User: The target is a LAGLIDADG homing endonuclease domain-containing protein from the Microgenomates group, and the binder is a nanobody.

Target sequence: MGSSRRVNPTALAYIAGFLDGDGCIKARLDKQPNNKFGWRTRIAVSFTQHTRNRHVLDWIYSQLRNGSIADYPSKNLSEYVITDSKFVERLLKGLKLYVVNKFKQLDLALQLLILKDRFKNKDSFNKGLELALQIRGLNHYHKKHFSSNPVTTDMEGTR

Starting design: QVQLQESGGGLVQAGGSLRLSCAASGFTVSNALVGWYRQAPGKEREFVAAIRPTGLTTYADSVKGRFTISRDNAKNTVYLQMNSLKPEDTAVYYCAAERVEDLDVDEYWGQGTQVTVSS

This is the structural model for those sequences.
């Protein structure tokens, strides 16, 4: 049979909506002492839910079939994380058609990911670092302004 | 076979208006991200405006408030209404479309239409 699972547009639109609400496009700065520039910039996509709603993350995983889900029982939190750079790039290109709230972070993340020589070329490394810091700043802004009531800690899984 | 055909360019006085059209064949415009880009001589191509399958629109800061992107699904056509034109808007304007199937993105470009704004 050679048929493969496909991510249809309806599923992709739903996942984009979930990313806008309970997901994050993370820019990671990993210290790598043996690297030419001492740092490695990466992009990850994550989705979070209260553990009682983990089935939503399981469904998203069933559609994407990439990444891993972890449970944090002490926090009643589950997190689905996708880190494979080639897959993340493909996923973000598809989500670009549907995201509303996080389009800026998505666009910056794609700009970083297309800098394939950012680990070898100084100018590309510096540009990648600037993009990563912009993404982190936007994530801080969203967290500050959309999880704005500190007395309602039950918003931990809804970013 | 996918095609994008731009029309509506030309010469216009500063402060004037033009409407660009992008007629699509081979796909349905409401299922794609369709946008306008422009390139002035000696400069890099820059984003102008886009409309997504959801109907949401995005504009470059330099054209916000003066340009309006819209879509006519019956004619399978996307428009760019350009008002209060400035000499700085002089460029070749390109229509482009992005489609997604199984996380693969296909990108298509028109041949471009010249817009010249005289002072």
């Amino acid at each position: 049979m050679g048929s493969s699972r496909r991510v249809n547009p309806t599923a992709l639109a739903y996942i984009a909506g979930f990313l806008d609400g309970d997901g994050c496009i993370k820019a990671r700065l990993d210290k790598q002492p043996n690297n030419k520039f001492g740092w490695r910039t990466r992009i990850a996509v994550s989705f979070t839910q209260h553990t009682r709603n983990r089935h939503v993350l399981d469904w998203i995983y069933s559609q994407l079939r990439n990444g891993s889900i972890a449970d944090y029982p002490s926090k009643n939190l589950s997190e689905y994380v996708i880190t494979d750079s080639k897959f993340v790039e493909r996923l973000l290109k598809g989500l670009k058609l549907y995201v509303v709230n996080k389009f800026k972070q998505l666009d910056l993340a794609l700009q970083l990911l297309i800098l394939k020589d950012r680990f070898k070329n100084k100018d590309s490394f510096n540009k990648g670092l600037e993009l990563a810091l912009q993404i982190r700043g936007l994530n801080h802004y969203h967290k500050k302004h959309f999880s704005s009531n500190p007395v309602t800690t039950d918003m931990e899984g809804t970013r | 076979q996918v095609q994008l055909q731009e029309s509506g360019g030309g010469l216009v006085q500063a402060g004037g208006s033009l409407r660009l059209s992008c007629a699509a064949s081979g796909f349905t415009v409401s299922n794609a991200l369709v946008g306008w880009y422009r390139q002035a001589p000696g400069k890099e191509r820059e984003f102008v405006a886009a409309i997504r399958p959801t109907g949401l629109t995005t504009y470059a800061d330099s054209v916000k408030g003066r340009f309006t992107i819209s879509r006519d699904n019956a004619k399978n056509t996307v428009y760019l209404q350009m008002n209060s034109l400035k000499p700085e808007d002089t460029a070749v304007y390109y229509c482009a479309a992005e489609r997604v199937e199984d996380l693969d993105v296909d990108e298509y470009w028109g041949q471009g239409t010249q817009v010249t704004v005289s002072s």

How does this design sit on the target?

Expert: All structures and binding outcomes here come from computation, not measurement. Numbering runs sequentially along each chain, not by an antibody scheme.

The binder's Leu33 in CDR1, Arg52 and Pro53 in CDR2, and Val100 in CDR3 surround target Leu97. Nearby, binder Thr54 meets target Tyr98, and binder Leu56 meets target Val100. In CDR3, Leu103 lies against the target's nonpolar Val7, Leu12, Phe87 and Leu91, while Glu98, Glu101 and Asp104 form salt bridges with target Lys96, Arg6 and Arg90, respectively. Each mutant is made from and compared with the incumbent, the best design so far.

User: What does editing the binder's Pro53 to Gly do?

Expert: It is predicted to be deleterious. The proline ring rests against target Leu97 and Tyr98, and glycine probably gives up that nonpolar contact, though the mutant cannot be placed reliably on the target.

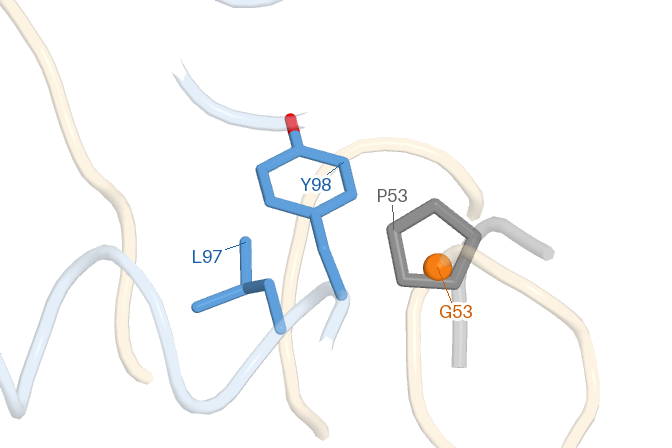
Binder Pro53 to Gly beside target Leu97 and Tyr98, with the old side chain gray, the new residue orange and target residues blue. Each close-up shows one of several predicted models, with close polar atoms joined by dashes; some don't hold up in repeat predictions, and the text doesn't count them.

User: What about Leu33 to Val with Asp102 to Trp?

Expert: This mutant is expected to be a weaker binder. Leu33 contacts target Lys96 and Leu97, while Asp102 touches target Arg6 and hydrogen bonds with Val7 and Arg90. The new contacts are uncertain, and either edit could be responsible.

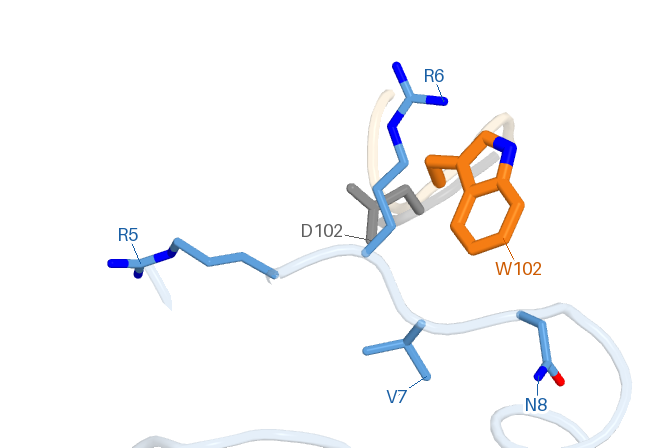
Binder Asp102 to Trp near target Arg5, Arg6, Val7 and Asn8.

User: And Val105 to Gly?

Expert: That is a predicted loss. Val105 leans on target Lys93, so glycine may forfeit that contact or loosen CDR3. No dependable binding arrangement emerges to distinguish these explanations.

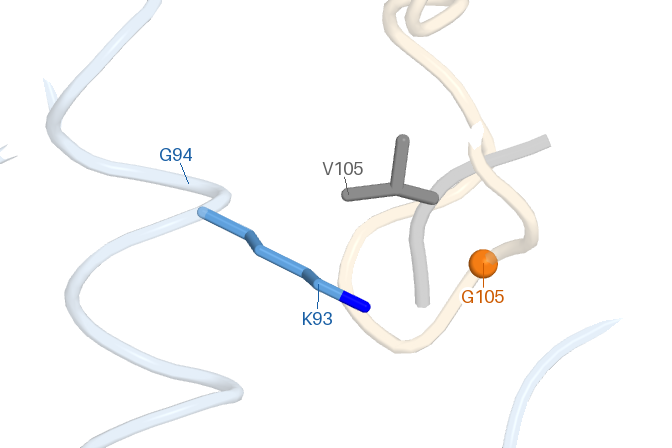
Binder Val105 to Gly beside target Lys93 and Gly94.

User: How does Val100 to Ala with Asp102 to Gly fare?

Expert: It is predicted to bind far more tightly and becomes the incumbent. Binder Val100 contacts target Leu12, Gly94 and Leu97, whereas alanine only grazes Leu97. Gly102 gives up the aspartate's hydrogen bonds and just brushes target Arg6, Val7 and Leu12. These lighter contacts do not explain the gain. Smaller residues may let CDR3 settle with less strain, but neither edit can be credited alone.

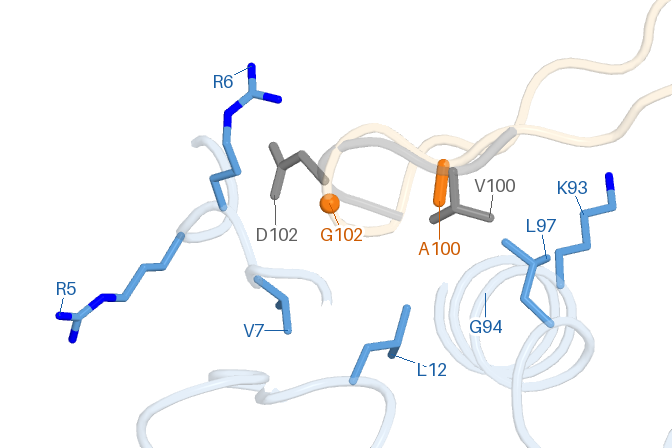
Binder Val100 to Ala and Asp102 to Gly near target Arg6, Val7, Leu12, Gly94 and Leu97.

User: What happens with Thr54 to Pro and Gly102 to Tyr?

Expert: The pair brings a large predicted loss. In the incumbent, Thr54 only skims target Tyr98. Proline might distort CDR2, or tyrosine might crowd the target near Arg6, but the mutant's placement is too uncertain to say.

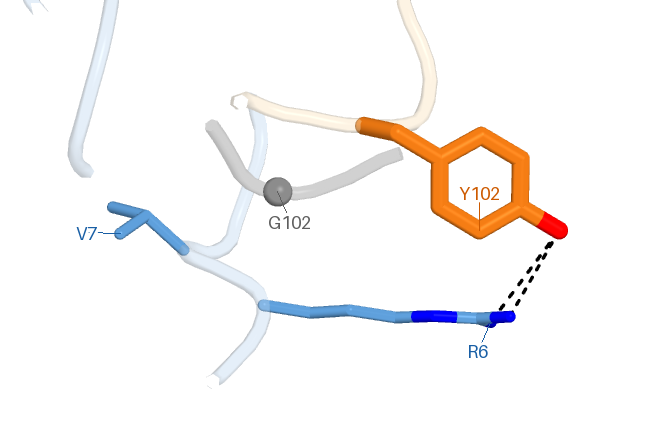
Binder Gly102 to Tyr beside target Arg6 and Val7.

User: And Leu33 to Phe with Gly102 to Lys?

Expert: This is expected to be a much weaker binder, with no trustworthy fit. Phenylalanine adds bulk where leucine meets target Lys96 and Leu97, and lysine brings length and positive charge near target Arg6. Either could interfere.

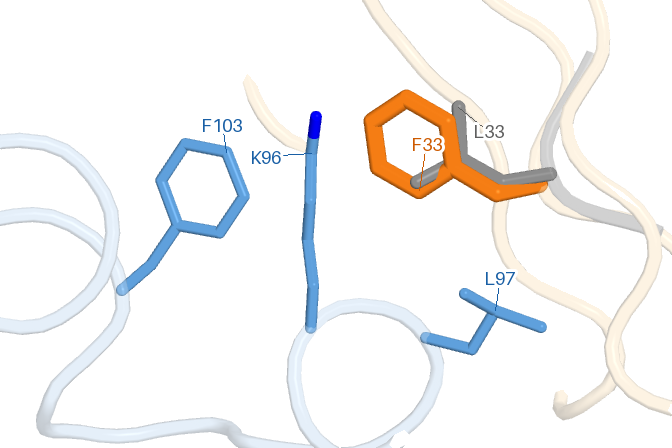
Binder Leu33 to Phe near target Lys96, Leu97 and Phe103.

User: What about Glu98 to Asp with Gly102 to Tyr?

Expert: The mutant is predicted to bind far worse, and its contacts are unresolved. Aspartate shortens the side chain that pairs with target Lys96, while tyrosine again replaces the small glycine with a ring. Their effects cannot be separated here.

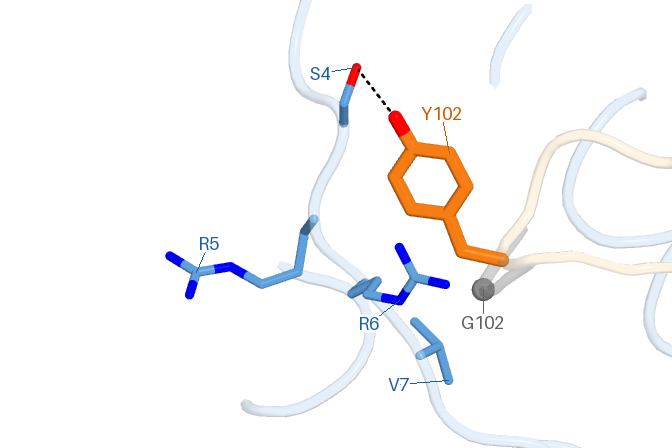
Binder Gly102 to Tyr alongside target Ser4, Arg5, Arg6 and Val7.

User: How about Pro53 to Val with Gly102 to Asp?

Expert: Together they are predicted to be strongly deleterious. Valine keeps a nonpolar side chain at the position facing target Leu97 and Tyr98, and aspartate restores the starting residue near target Arg6. With two edits and no reliable structure, the cause stays open.

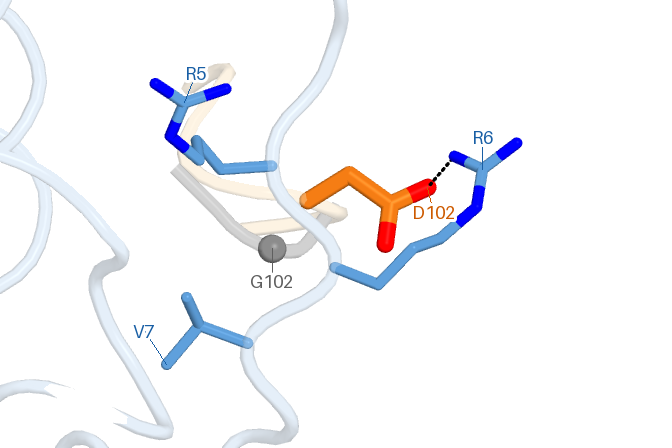
Binder Gly102 to Asp near target Arg5, Arg6 and Val7.

User: What does Gly102 to Met do?

Expert: It is predicted to bind much more weakly. Glycine's light touch on target Arg6, Val7 and Leu12 gives way to an ill-defined complex. This single edit isolates position 102, suggesting that the loop needs glycine's small size or its unusual backbone freedom.

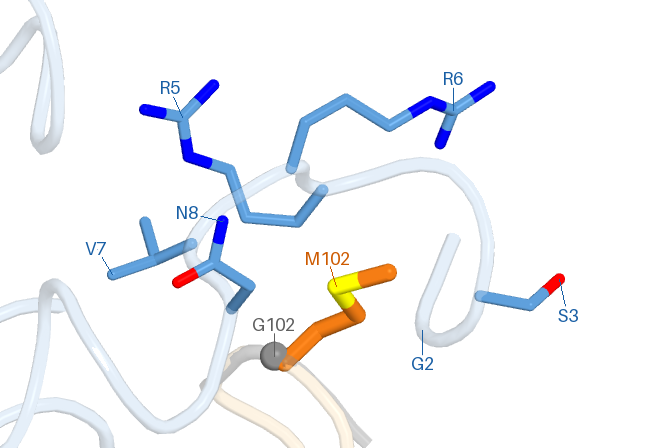
Binder Gly102 to Met among target residues including Arg5, Arg6, Val7 and Asn8.

User: And Val34 to Thr with Gly102 to Asp?

Expert: The result is a large predicted loss, with no settled placement. Val34 has no consistent contact with the target, although editing it could affect the nanobody's fold. Losing Gly102 is the likelier cause, since every mutant replacing it fares similarly.

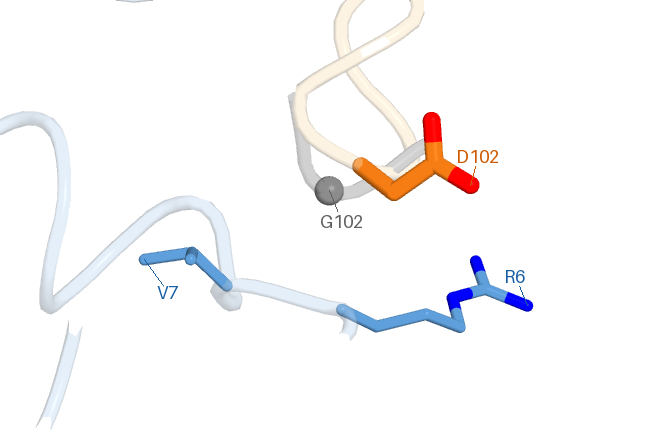
Binder Gly102 to Asp beside target Arg6 and Val7.

User: What about Glu98 to Asp alone?

Expert: It is predicted to bind worse. The salt bridge to target Lys96 dwindles to faint contact with Lys96 and Leu97, probably because aspartate has the charge but not the reach. Binder Leu56 and Thr58 gain contacts with target Val100 and Phe103, respectively, without making up the difference.

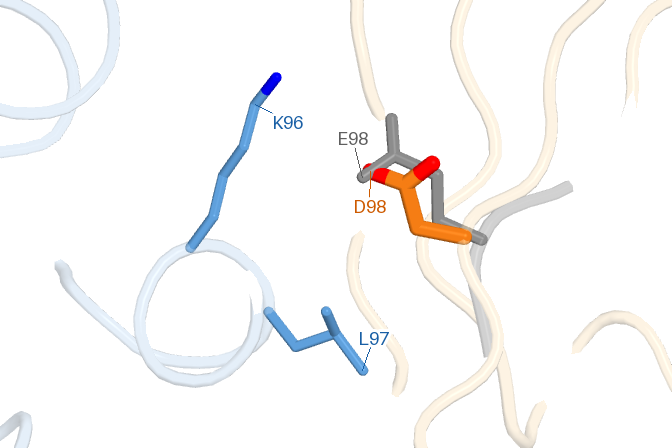
Binder Glu98 to Asp beside target Lys96 and Leu97.

User: How does Leu56 to Phe fare?

Expert: It gives a large predicted gain and is carried forward. Leu56 only grazes target Val99 in the outgoing incumbent, whereas phenylalanine lies against target Val100 and Phe103. The broad ring plausibly covers this nonpolar patch better.

The binder also shifts, bringing its Tyr37 and Phe47 against target Arg159. Binder Arg52 loses its hydrogen bond to the target's Val99 backbone and its contact with Phe103, and binder Glu101 loses its salt bridge to target Arg6.

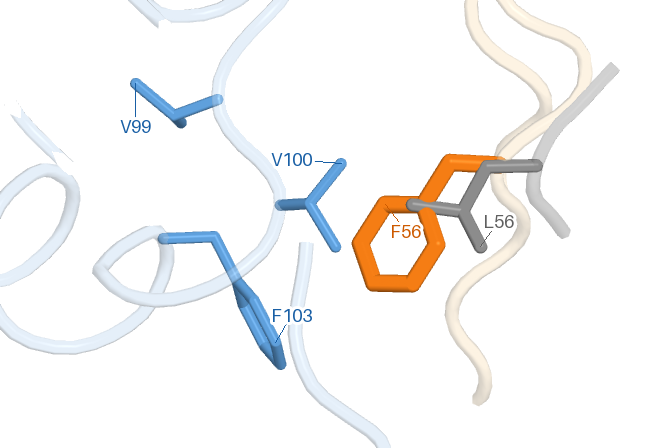
Binder Leu56 to Phe near target Val99, Val100 and Phe103.

User: What happens with the binder's Leu103 to Glu?

Expert: The mutant is expected to be a far weaker binder. Leucine nestles among target Leu12, Phe87, Arg90 and Leu91, and its backbone hydrogen bonds to that of target Ser4. The mutant has no convincing fit, probably because burying a charge in this largely nonpolar site is costly.

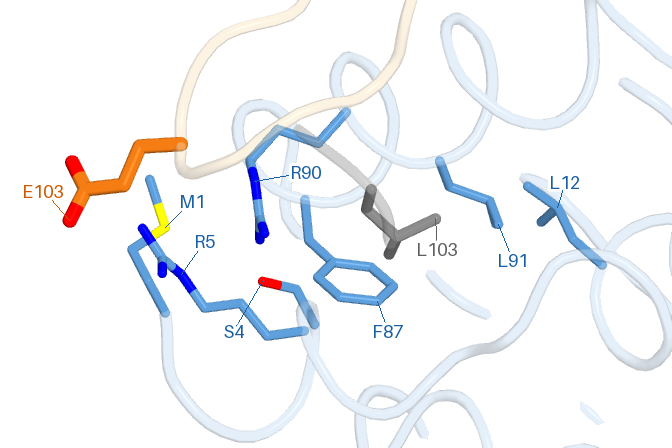
Binder Leu103 to Glu, laid onto the incumbent's pose, near target Ser4, Leu12, Phe87, Arg90 and Leu91.

User: And Thr58 to Asn?

Expert: That edit is predicted to be deleterious. Both residues touch target Phe103, but asparagine lacks threonine's hydrogen bond to the backbone of target Thr158. The binder shifts, losing its contacts with target Arg159 while its Arg52 and Glu101 regain their earlier partners. Threonine's methyl group may suit Phe103 better, though the rearrangement obscures the cause.

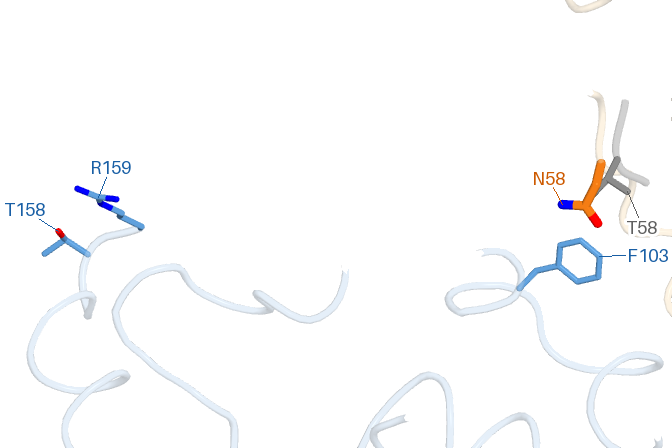
Binder Thr58 to Asn near target Phe103, Thr158 and Arg159.

User: What does Asp104 to Asn do?

Expert: It is predicted to be neutral, so the incumbent stays. Aspartate forms salt bridges with target Arg5 and Arg90, while asparagine has no lasting contact. The binder shifts, losing its contacts with target Arg159 and pairing its Glu101 with target Arg6 again. The lost bridges may contribute little, or the regained one may compensate.

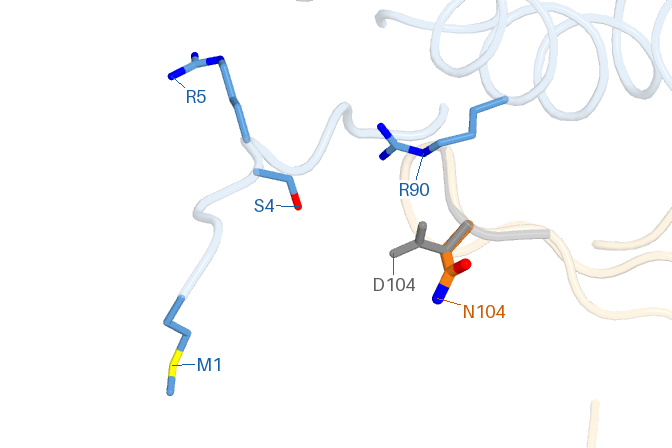
Binder Asp104 to Asn near target Met1, Ser4, Arg5 and Arg90.

User: What about Pro53 to Val alone?

Expert: It is predicted to be beneficial, and this mutant becomes the incumbent. Valine keeps the contacts with target Leu97 and Tyr98 and adds a hydrogen bond between its own backbone and Leu97's. Unlike proline, it has a backbone NH to donate, and unlike glycine, it offers a nonpolar side chain, a combination that may explain the gain. The contacts with target Arg159 disappear, so they seem dispensable. The earlier loss with this edit probably reflects its partner, Gly102 to Asp, although that mutant also lacks Phe56.

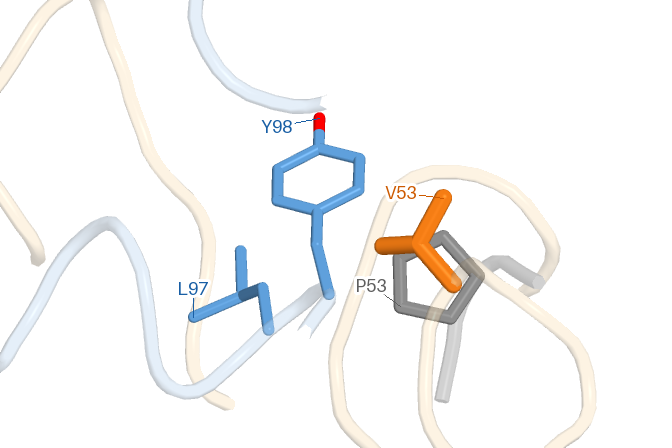
Binder Pro53 to Val beside target Leu97 and Tyr98.

User: How does Arg52 to Trp fare?

Expert: It is predicted to bind far more weakly. Arginine lies along target Leu97 and hydrogen bonds to the backbone of target Lys96. A rigid, bulky tryptophan probably cannot do both, though the mutant's own contacts are uncertain.

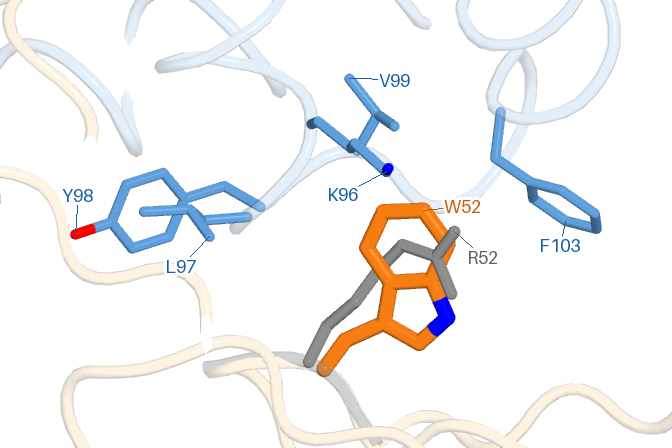
Binder Arg52 to Trp near target Lys96, Leu97, Tyr98, Val99 and Phe103.

User: Which design is best overall?

Expert: It is the one carrying Pro53 to Val, Leu56 to Phe, Val100 to Ala and Asp102 to Gly. It is predicted to bind far better than the starting design, and its interface is modelled with confidence.

Final design: QVQLQESGGGLVQAGGSLRLSCAASGFTVSNALVGWYRQAPGKEREFVAAIRVTGFTTYADSVKGRFTISRDNAKNTVYLQMNSLKPEDTAVYYCAAERAEGLDVDEYWGQGTQVTVSS

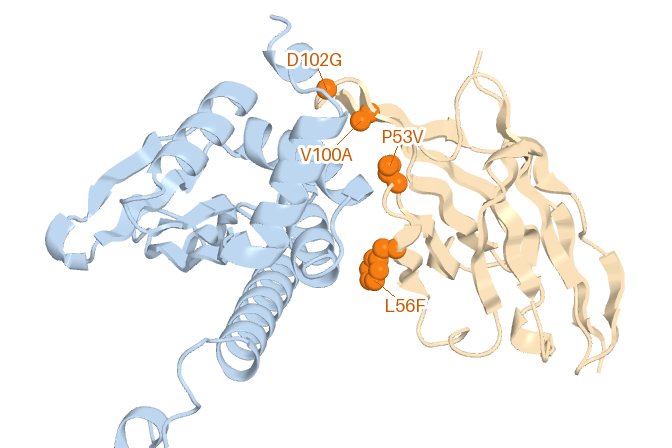
The whole final complex, with the target pale blue, the binder pale orange and side chains that differ from the start as orange spheres.

User: What does this target want from a binder?

Expert: The predictions favor nonpolar cover over target Leu97, Tyr98, Val100 and Phe103. On the binder, that means an aromatic ring at 56 and a compact nonpolar residue with a free backbone NH at 53, supported by Leu33, Thr54 and Thr58. They also favor binder Arg52 and Glu98, long enough to reach the backbone and charged tip of target Lys96, respectively.

In CDR3, the favored pattern is hydrophobic Leu103 against target Phe87 and Leu91, Val105 against target Lys93, and glycine at 102. Alanine at 100 accompanies that glycine, though its own contribution is untested, and the charge at 104 appears optional.

The predictions argue against replacing the binder's Gly102, putting an acid at 103 or tryptophan at 52, shortening Glu98, swapping Thr58 for asparagine, and stripping 53 or 105 down to glycine.